# Shaping a nanobody against a Pseudomonas short-chain dehydrogenase

The starting design is a nanobody of 118 residues with no well-defined position on its target, a short-chain dehydrogenase from Pseudomonas. The target sequence may represent just one domain of that protein.

Target: MGDVIALEGCQVVQPCEPQMDELTHVLLLEVLTSLVQMRDQETDALRHANLASVTSSLGSIISRHEPQEGA

Starting nanobody: EVQLVESGGGLVQPGGSLRLSCAASGYISDDYAFGWYRQAPGKGREFVAAIYGSGSTLYADSVKGRFTISRDNSKNTVYLQMNSLRAEDTAVYYCAAFDWSDDFTIYWGQGTQVTVSS

Predicted complex (target, then binder):
Amino acid sequence: MGDVIALEGCQVVQPCEPQMDELTHVLLLEVLTSLVQMRDQETDALRHANLASVTSSLGSIISRHEPQEGA
Amino acid sequence: EVQLVESGGGLVQPGGSLRLSCAASGYISDDYAFGWYRQAPGKGREFVAAIYGSGSTLYADSVKGRFTISRDNSKNTVYLQMNSLRAEDTAVYYCAAFDWSDDFTIYWGQGTQVTVSS
């Protein structure tokens, strides 16, 4: 059994859900920002739709994994 | 719609400090995140710092320990305190607001120039 007390902000009997580390979060935000700019500048309907789909998927991942406060 | 106006840029010596401000117009809910990006001449736009509605913050490694992002919801303003400035921090600094709705809109300011030079 895992040690429930060993993980800050995580109180479960089973292994905690992974949290996104800060460097990975920064890199994904940079990718998201670039994708949004490309999407918003794209005039071809098919390419715009593809960019919108990728952007939405990445944005959803990032929004579910807000960084934890580091003390 | 959110509009962002940056201010506080300028010329400063290495080791100096500046405080950037970004005033947002319109309603800012707790769901919005704010960020600062920068773009040096001839380079792409680079992430600097972000602050979420919860108060959680995120920093690029290159500025960690030197820059502090904060927000004042009563004034709809986000700040970037920049200390121990270096020549490589020279860039146009842009404020961004992230709308986490289904379309993931990002609102940008027009930028404020920061120049670190002796």

All structures and binding effects here are computed, and only experiments could confirm them. Residues are numbered sequentially along each chain, without an antibody numbering scheme. Each step makes one or more swaps in the incumbent, the best design so far, and is judged against it. Swaps always refer to the binder.

## Step 1: S56F and D102R

Together, S56F in CDR2 and D102R in CDR3 are predicted to be harmless. One adds an aromatic ring and the other reverses a charge, but the nanobody still finds no definite place on the target. The starting design remains the incumbent.

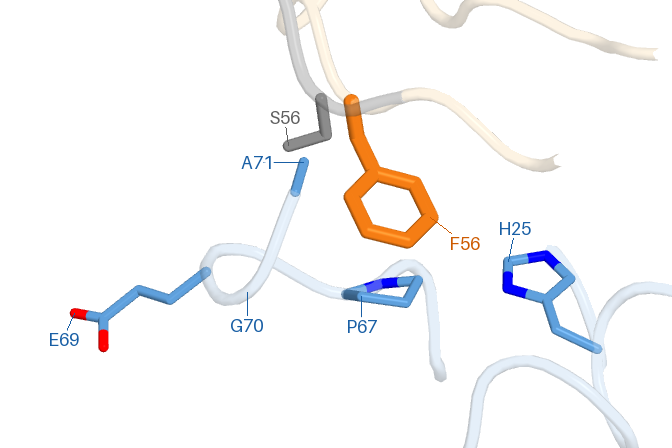
S56F near target H25, P67 and E69, with the old side chain gray, the new one orange and target residues blue. Only one of the repeated predictions is pictured each time, with dashes for its possible hydrogen bonds; the description keeps to bonds found in a majority of the models.

## Step 2: Y52F, W100M and D103W

Combining Y52F in CDR2 with W100M and D103W in CDR3 is expected to hurt. The swaps remove a hydroxyl, replace a large ring with a flexible chain, and trade an acid for a bulky aromatic. Neither design docks reliably, so contacts cannot explain the decline. All three are dropped.

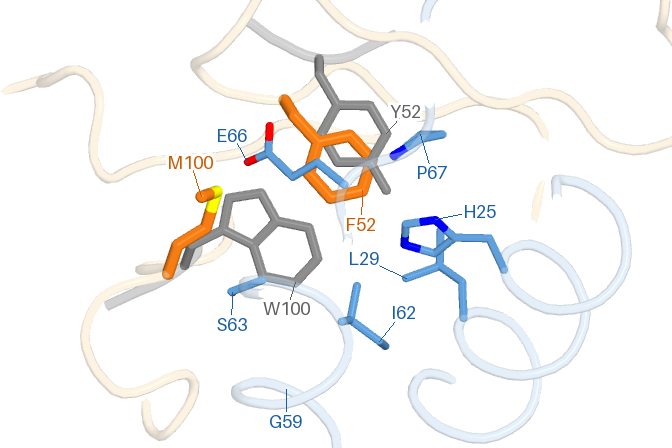
Y52F and W100M with target H25, L29, I62, S63 and E66.

## Step 3: T57S

The CDR2 swap T57S is predicted to be tolerated. Serine keeps threonine's hydroxyl and gives up its methyl group, a small change that leaves the binding geometry unresolved. The incumbent stands.

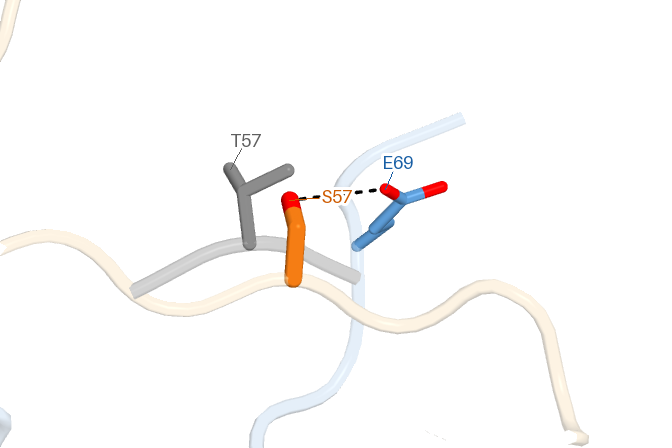
T57S beside target E69.

## Step 4: S56D, F98T and D103F

Predicted affinity falls with S56D in CDR2 plus F98T and D103F in CDR3. In effect, an acid moves from one loop to the other and a phenyl ring shifts along CDR3. The placement remains too uncertain to suggest a cause, and the set is discarded.

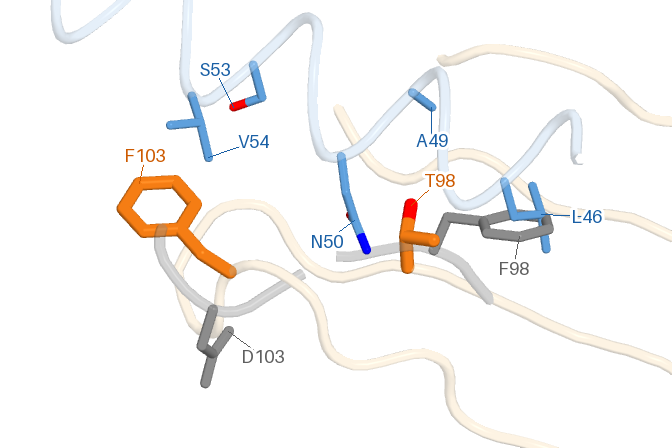
F98T and D103F near target L46, A49, N50, S53 and V54, with the old binder laid onto the new pose.

## Step 5: L58I and F104V

With L58I in CDR2 and F104V in CDR3, the design is expected to be a stronger binder. A defined interface now emerges. Binder I58 rests against target E22, H25, V26 and P67, while binder V104 meets target V36 and forms a backbone hydrogen bond with target R39.

Both new side chains are hydrophobic and branch close to the backbone. Such compact shapes may fit the target's helical surface more readily, although the two contributions cannot be separated. This design becomes the incumbent.

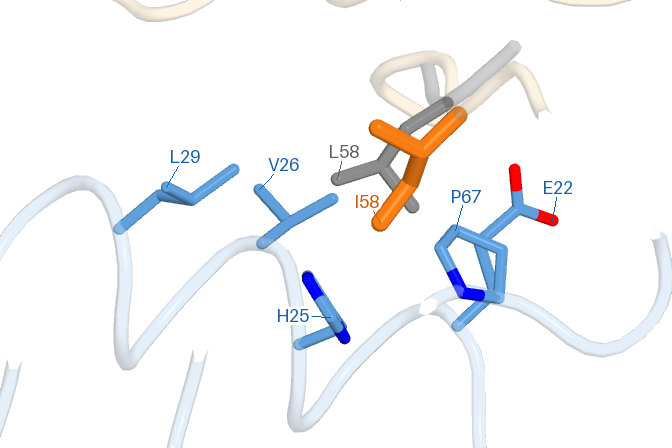
L58I among target E22, H25, V26, L29 and P67.

## Step 6: F98Q

F98Q, in CDR3, leaves predicted affinity about level. The phenylalanine only grazes target T33, and the polar glutamine only grazes target L29 and T33. Elsewhere, binder Y37 and V104 gain packing against target T33 and L32 respectively, while binder I58 loses target P67. The ring appears dispensable at this stage, but with nothing gained overall, F98 stays.

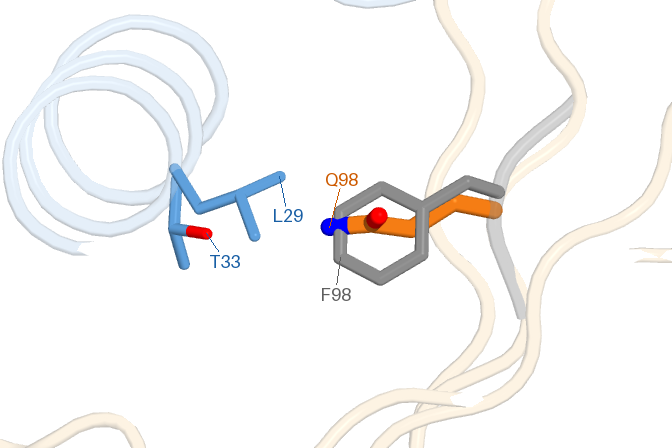
F98Q beside target L29 and T33.

## Step 7: T57N

T57N is predicted to be harmless. Threonine lies at the fringe of the interface, brushing target P67 and E69, and asparagine brushes only P67. Binder V104 picks up target L32 without shifting the balance. One small polar residue seems as good as another at this edge, and the incumbent is unchanged.

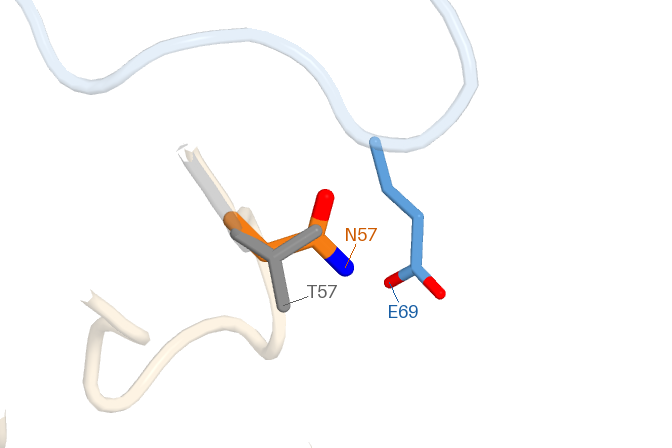
T57N near target E69.

## Step 8: A50P and Y59T

The CDR2 pair A50P and Y59T is predicted to be harmful. In the incumbent, binder A50 lightly touches target L29, and binder Y59 has a backbone hydrogen bond with target E22. After the swaps, the nanobody no longer settles in a clear position. Proline lacks a backbone NH and could distort the strand, though losing the tyrosine may also matter. Neither swap is kept.

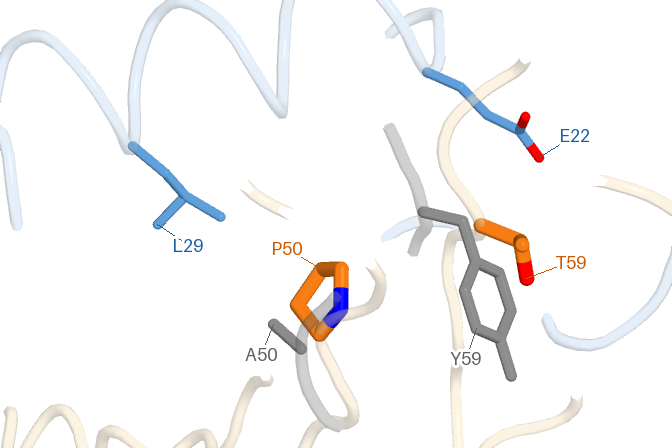
Y59T and A50P with target E22 and L29.

## Step 9: W100F

W100F, alone in CDR3, is predicted to be advantageous. Tryptophan lies against target L32, G59, I62 and S63, and phenylalanine keeps all but L32. Binder F98 and V104 now cover that leucine, and binder D103 gains a salt bridge with target R39.

The smaller ring plausibly lets the rest of the loop settle closer while still covering the surface around target G59, which has no side chain. A swap can therefore help through its neighbors even as its own contacts shrink. F100 joins the incumbent.

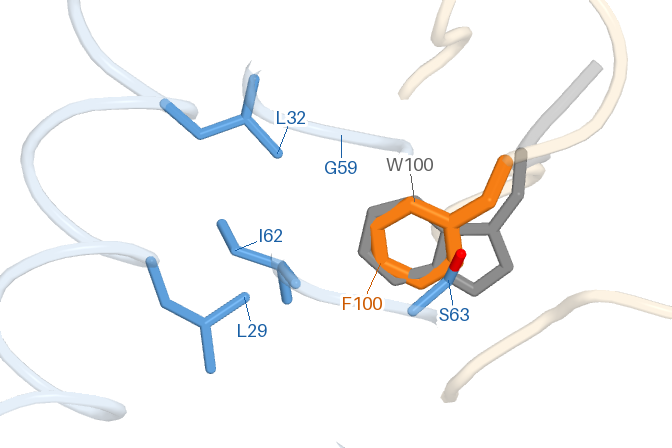
W100F amid target L29, L32, G59, I62 and S63.

## Step 10: S56Q and F100Y

S56Q with F100Y is predicted to be severely damaging. Binder S56 had nestled against target P67 and hydrogen-bonded to its backbone, while binder F100 had covered target G59, I62 and S63. The variant loses its defined placement altogether. Glutamine may be too long for the serine's bond, or tyrosine may push a hydroxyl into a largely nonpolar site. The incumbent is retained.

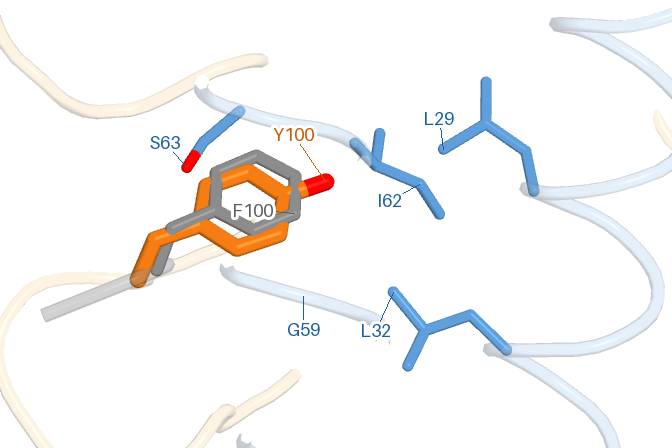
F100Y with target L29, L32, G59, I62 and S63.

## Step 11: Y52R and I106V

Predicted affinity rises with Y52R in CDR2 and I106V in CDR3. Binder Y52 had hydrogen-bonded to target H25 and leaned on H25, E66 and P67. Arginine keeps that bond and the P67 contact, adding a salt bridge to target E66 and hydrogen bonds to the target backbone at I62, S63 and H65. These residues lie where a helix ends, and the carbonyls exposed at such an end are natural partners for arginine's positive guanidinium group.

The shorter binder V106 holds target V36 but releases T33. Binder S56 gains a hydrogen bond to target E66, and binder F100 reaches target L29 and L32. In the framework, Y37 loses its hydrogen bond to target T33, and F47 loses its contacts with target L29 and E30. The arginine looks like the main contributor, though it is not tested alone. Both swaps carry forward.

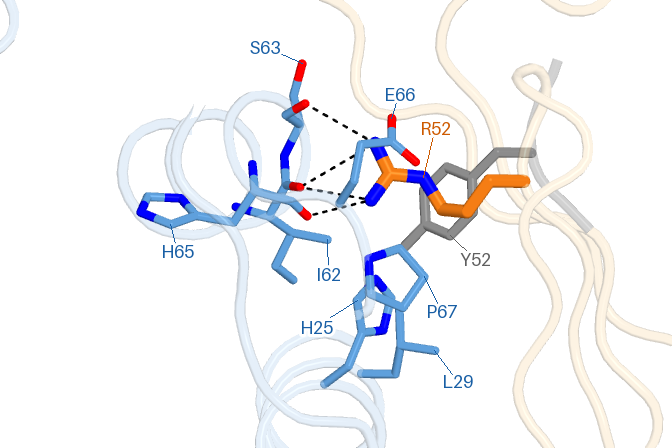
Y52R with target H25, I62, S63, H65, E66 and P67.

## Step 12: F34Y, T57R and T105K

The trio of F34Y in CDR1, T57R in CDR2 and T105K in CDR3 is expected to help. The contacts do not show why. Binder position 34 makes no lasting contact before or after, and R57 skims target E22 and E69 just as threonine did. Binder K105, replacing a residue with no regular partner, even brings a positive charge near target R39. Longer-range attraction to this acidic target is one possible explanation. All three enter the incumbent.

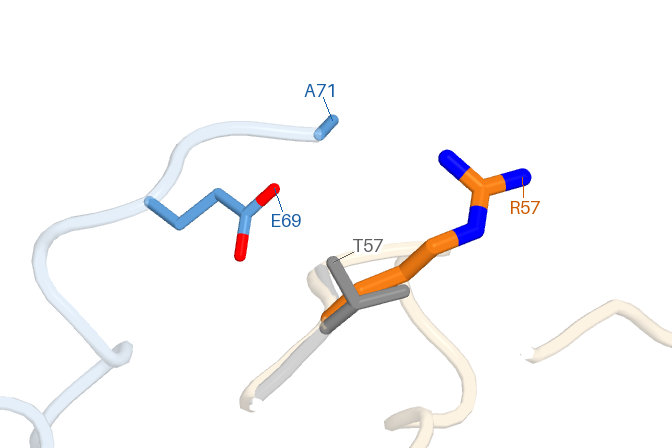
T57R near target E69 and A71.

## Step 13: Y59F

Y59F is predicted to be tolerated. Tyrosine makes only glancing contact with target E22, whereas phenylalanine forms a backbone hydrogen bond with it. That bond needs no particular side-chain group, and the hydroxyl seems to contribute little. The incumbent keeps Y59.

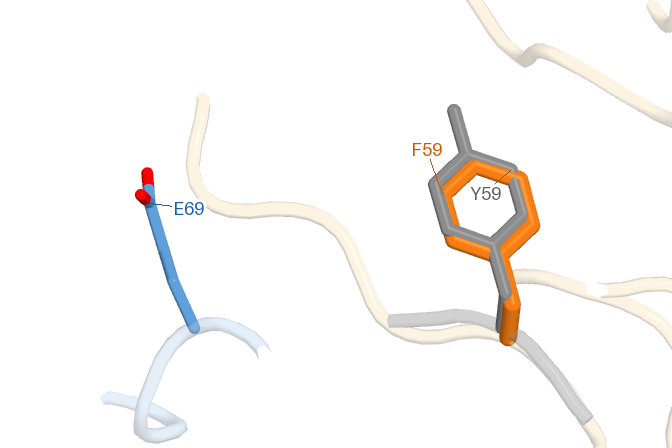
Y59F with target E69.

## Step 14: D31Q, R57A and V104M

The design carrying D31Q in CDR1, R57A and V104M is expected to be a much weaker binder. Glutamine loses binder D31's hydrogen bond to target S63. Alanine stays as peripheral as arginine but removes its charge. Methionine preserves valine's contacts with target L32, T55 and R39.

Although binder R52 gains packing against target E66, binder F100 loses target L29 and binder D103 loses its salt bridge with target R39. The cost may be spread over several of these changes, and the swaps are rejected.

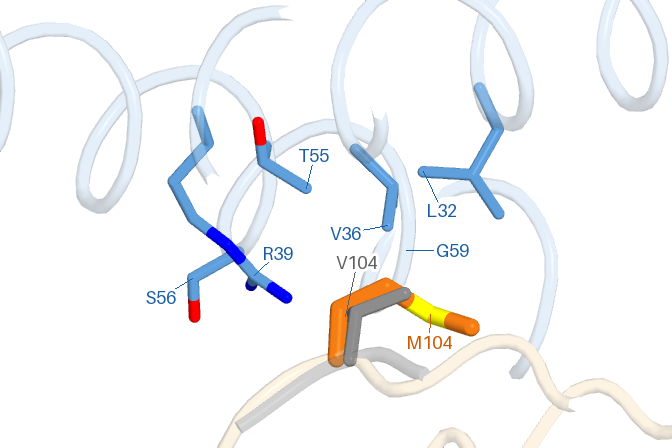
V104M among target L32, V36, R39, T55, S56 and G59.

## Step 15: R52Y and D102S

Predicted affinity falls sharply with R52Y and D102S. Tyrosine still hydrogen-bonds to target H25 and touches E66, but the salt bridge, the bonds to the target backbone and the P67 contact disappear. Binder D31 and S56 also lose their hydrogen bonds to target S63 and E66 respectively.

Binder S102 gains a backbone hydrogen bond with target S56, which the aspartate scarcely reached. That is evidently too little compensation, and the loss of arginine's network is the likely cause. The incumbent stays.

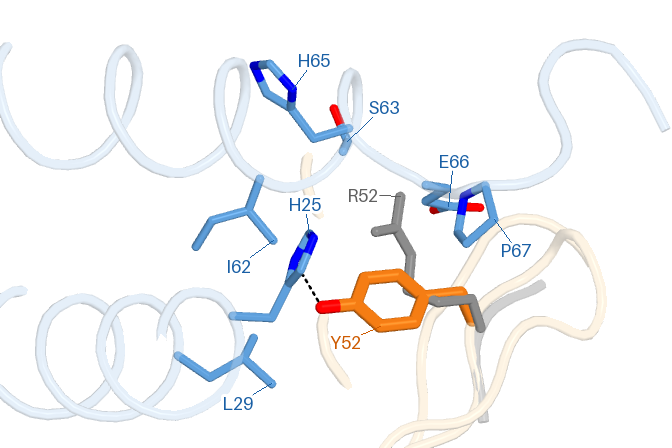
R52Y with target H25, I62, S63, H65, E66 and P67.

## Step 16: I58K, Y59N and V104Y

I58K, Y59N and V104Y together are predicted to be very harmful. No dependable binding geometry survives. Lysine puts a charge where isoleucine fitted against target E22, H25 and P67, and tyrosine adds bulk where valine met target L32 and T55. Asparagine replaces a ring that hardly touched target E22. Disturbing hydrophobic anchors in both loops may be the problem, and none of the swaps is adopted.

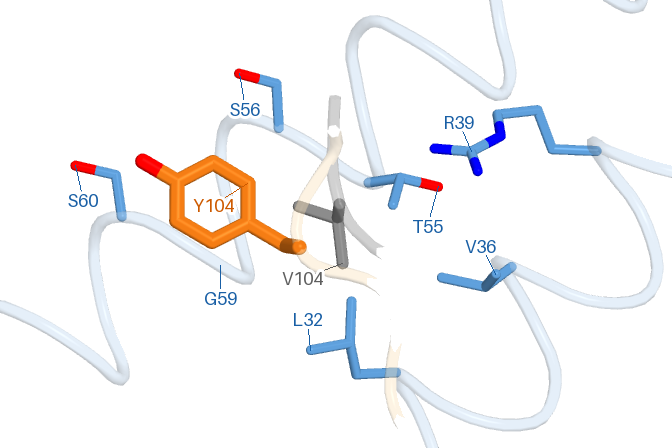
V104Y near target L32, V36, R39, T55 and G59.

## Step 17: S54T, R57H and V104Y

S54T and R57H in CDR2, combined with V104Y, are expected to hurt greatly. Binder T54 keeps serine's hydrogen bond to target E66 and adds packing there, while H57 only brushes target E22. Binder Y104 shifts to target S56 and G59, giving up L32, T55 and the backbone bond with R39.

Binder D103 gains a backbone bond with target R39, but binder R52 loses its bond to target H65. The ring may be too large for valine's niche, though losing the charge at binder position 57 could also count. The incumbent holds.

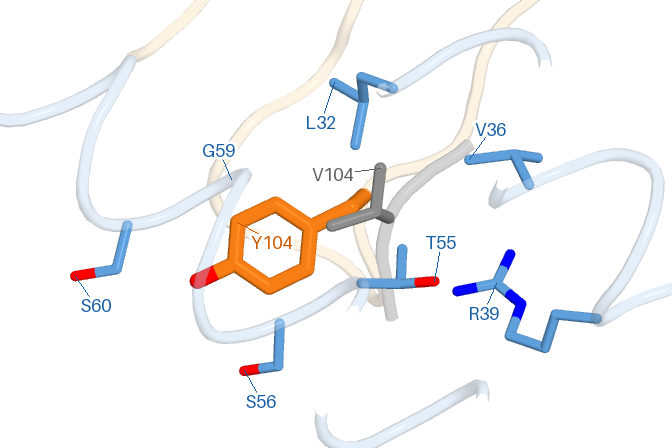
V104Y with target L32, R39, T55, S56 and G59.

## Step 18: R52Y and I58Y

R52Y paired with I58Y is predicted to be highly damaging. Binder Y52 meets target H25 and E66 but again lacks the salt bridge and backbone bonds. Binder Y58 keeps target E22 and H25, yet target P67 slips away from binder positions 52, 56 and 58 alike. Binder V104 also trades target T55 for V36. The grip on the target's loop appears to loosen, and both swaps are dropped.

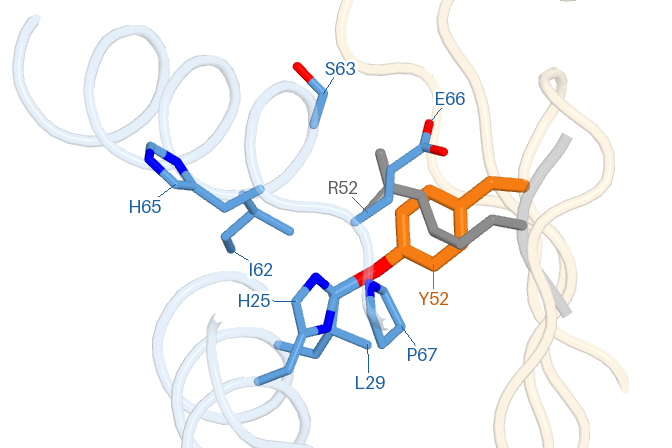
R52Y beside target H25, I62, S63, H65, E66 and P67.

## The final design

The best design is the incumbent from step 12, carrying F34Y, Y52R, T57R, L58I, W100F, F104V, T105K and I106V. It is expected to be a far stronger binder than the start, although confidence in its modelled interface is only moderate.

Final nanobody: EVQLVESGGGLVQPGGSLRLSCAASGYISDDYAYGWYRQAPGKGREFVAAIRGSGSRIYADSVKGRFTISRDNSKNTVYLQMNSLRAEDTAVYYCAAFDFSDDVKVYWGQGTQVTVSS

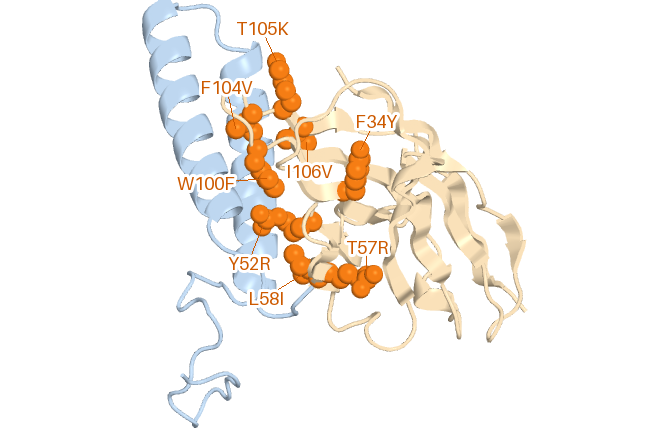
The whole final complex, with the target pale blue, the binder pale orange and side chains that differ from the start as orange spheres.

## What this target wants from a binder

The predictions favor a polar grip on the target's helix end and adjoining loop. Arginine at binder position 52 reaches target H25, E66 and the backbone of I62, S63 and H65. Small hydroxyl-bearing residues at binder positions 54 and 56 add hydrogen bonds to target E66.

Beside this, they favor modestly sized hydrophobic side chains. Binder F100, the only swap predicted to help when tested alone, covers target L29, L32, G59 and I62. Binder I58 fits target E22, H25 and P67, binder V104 fits target L32 and T55, and binder V106 meets target V36. Binder F47 and F98 add contact with target V26 and L29 respectively.

Polar pairs complete the modelled interface. Binder D103 and the framework residues R45 and K64 form salt bridges with target R39, E30 and E22 respectively, and binder D31 hydrogen-bonds to target S63.

The predictions argue against replacing binder R52 with tyrosine, enlarging V104 or F100, putting lysine or tyrosine at 58, or placing proline at 50. Binder R57 is also worth keeping despite its slight contact, since both designs that lose it fare much worse. These cautions rest mostly on combined swaps, so the blame on any one residue remains an inference.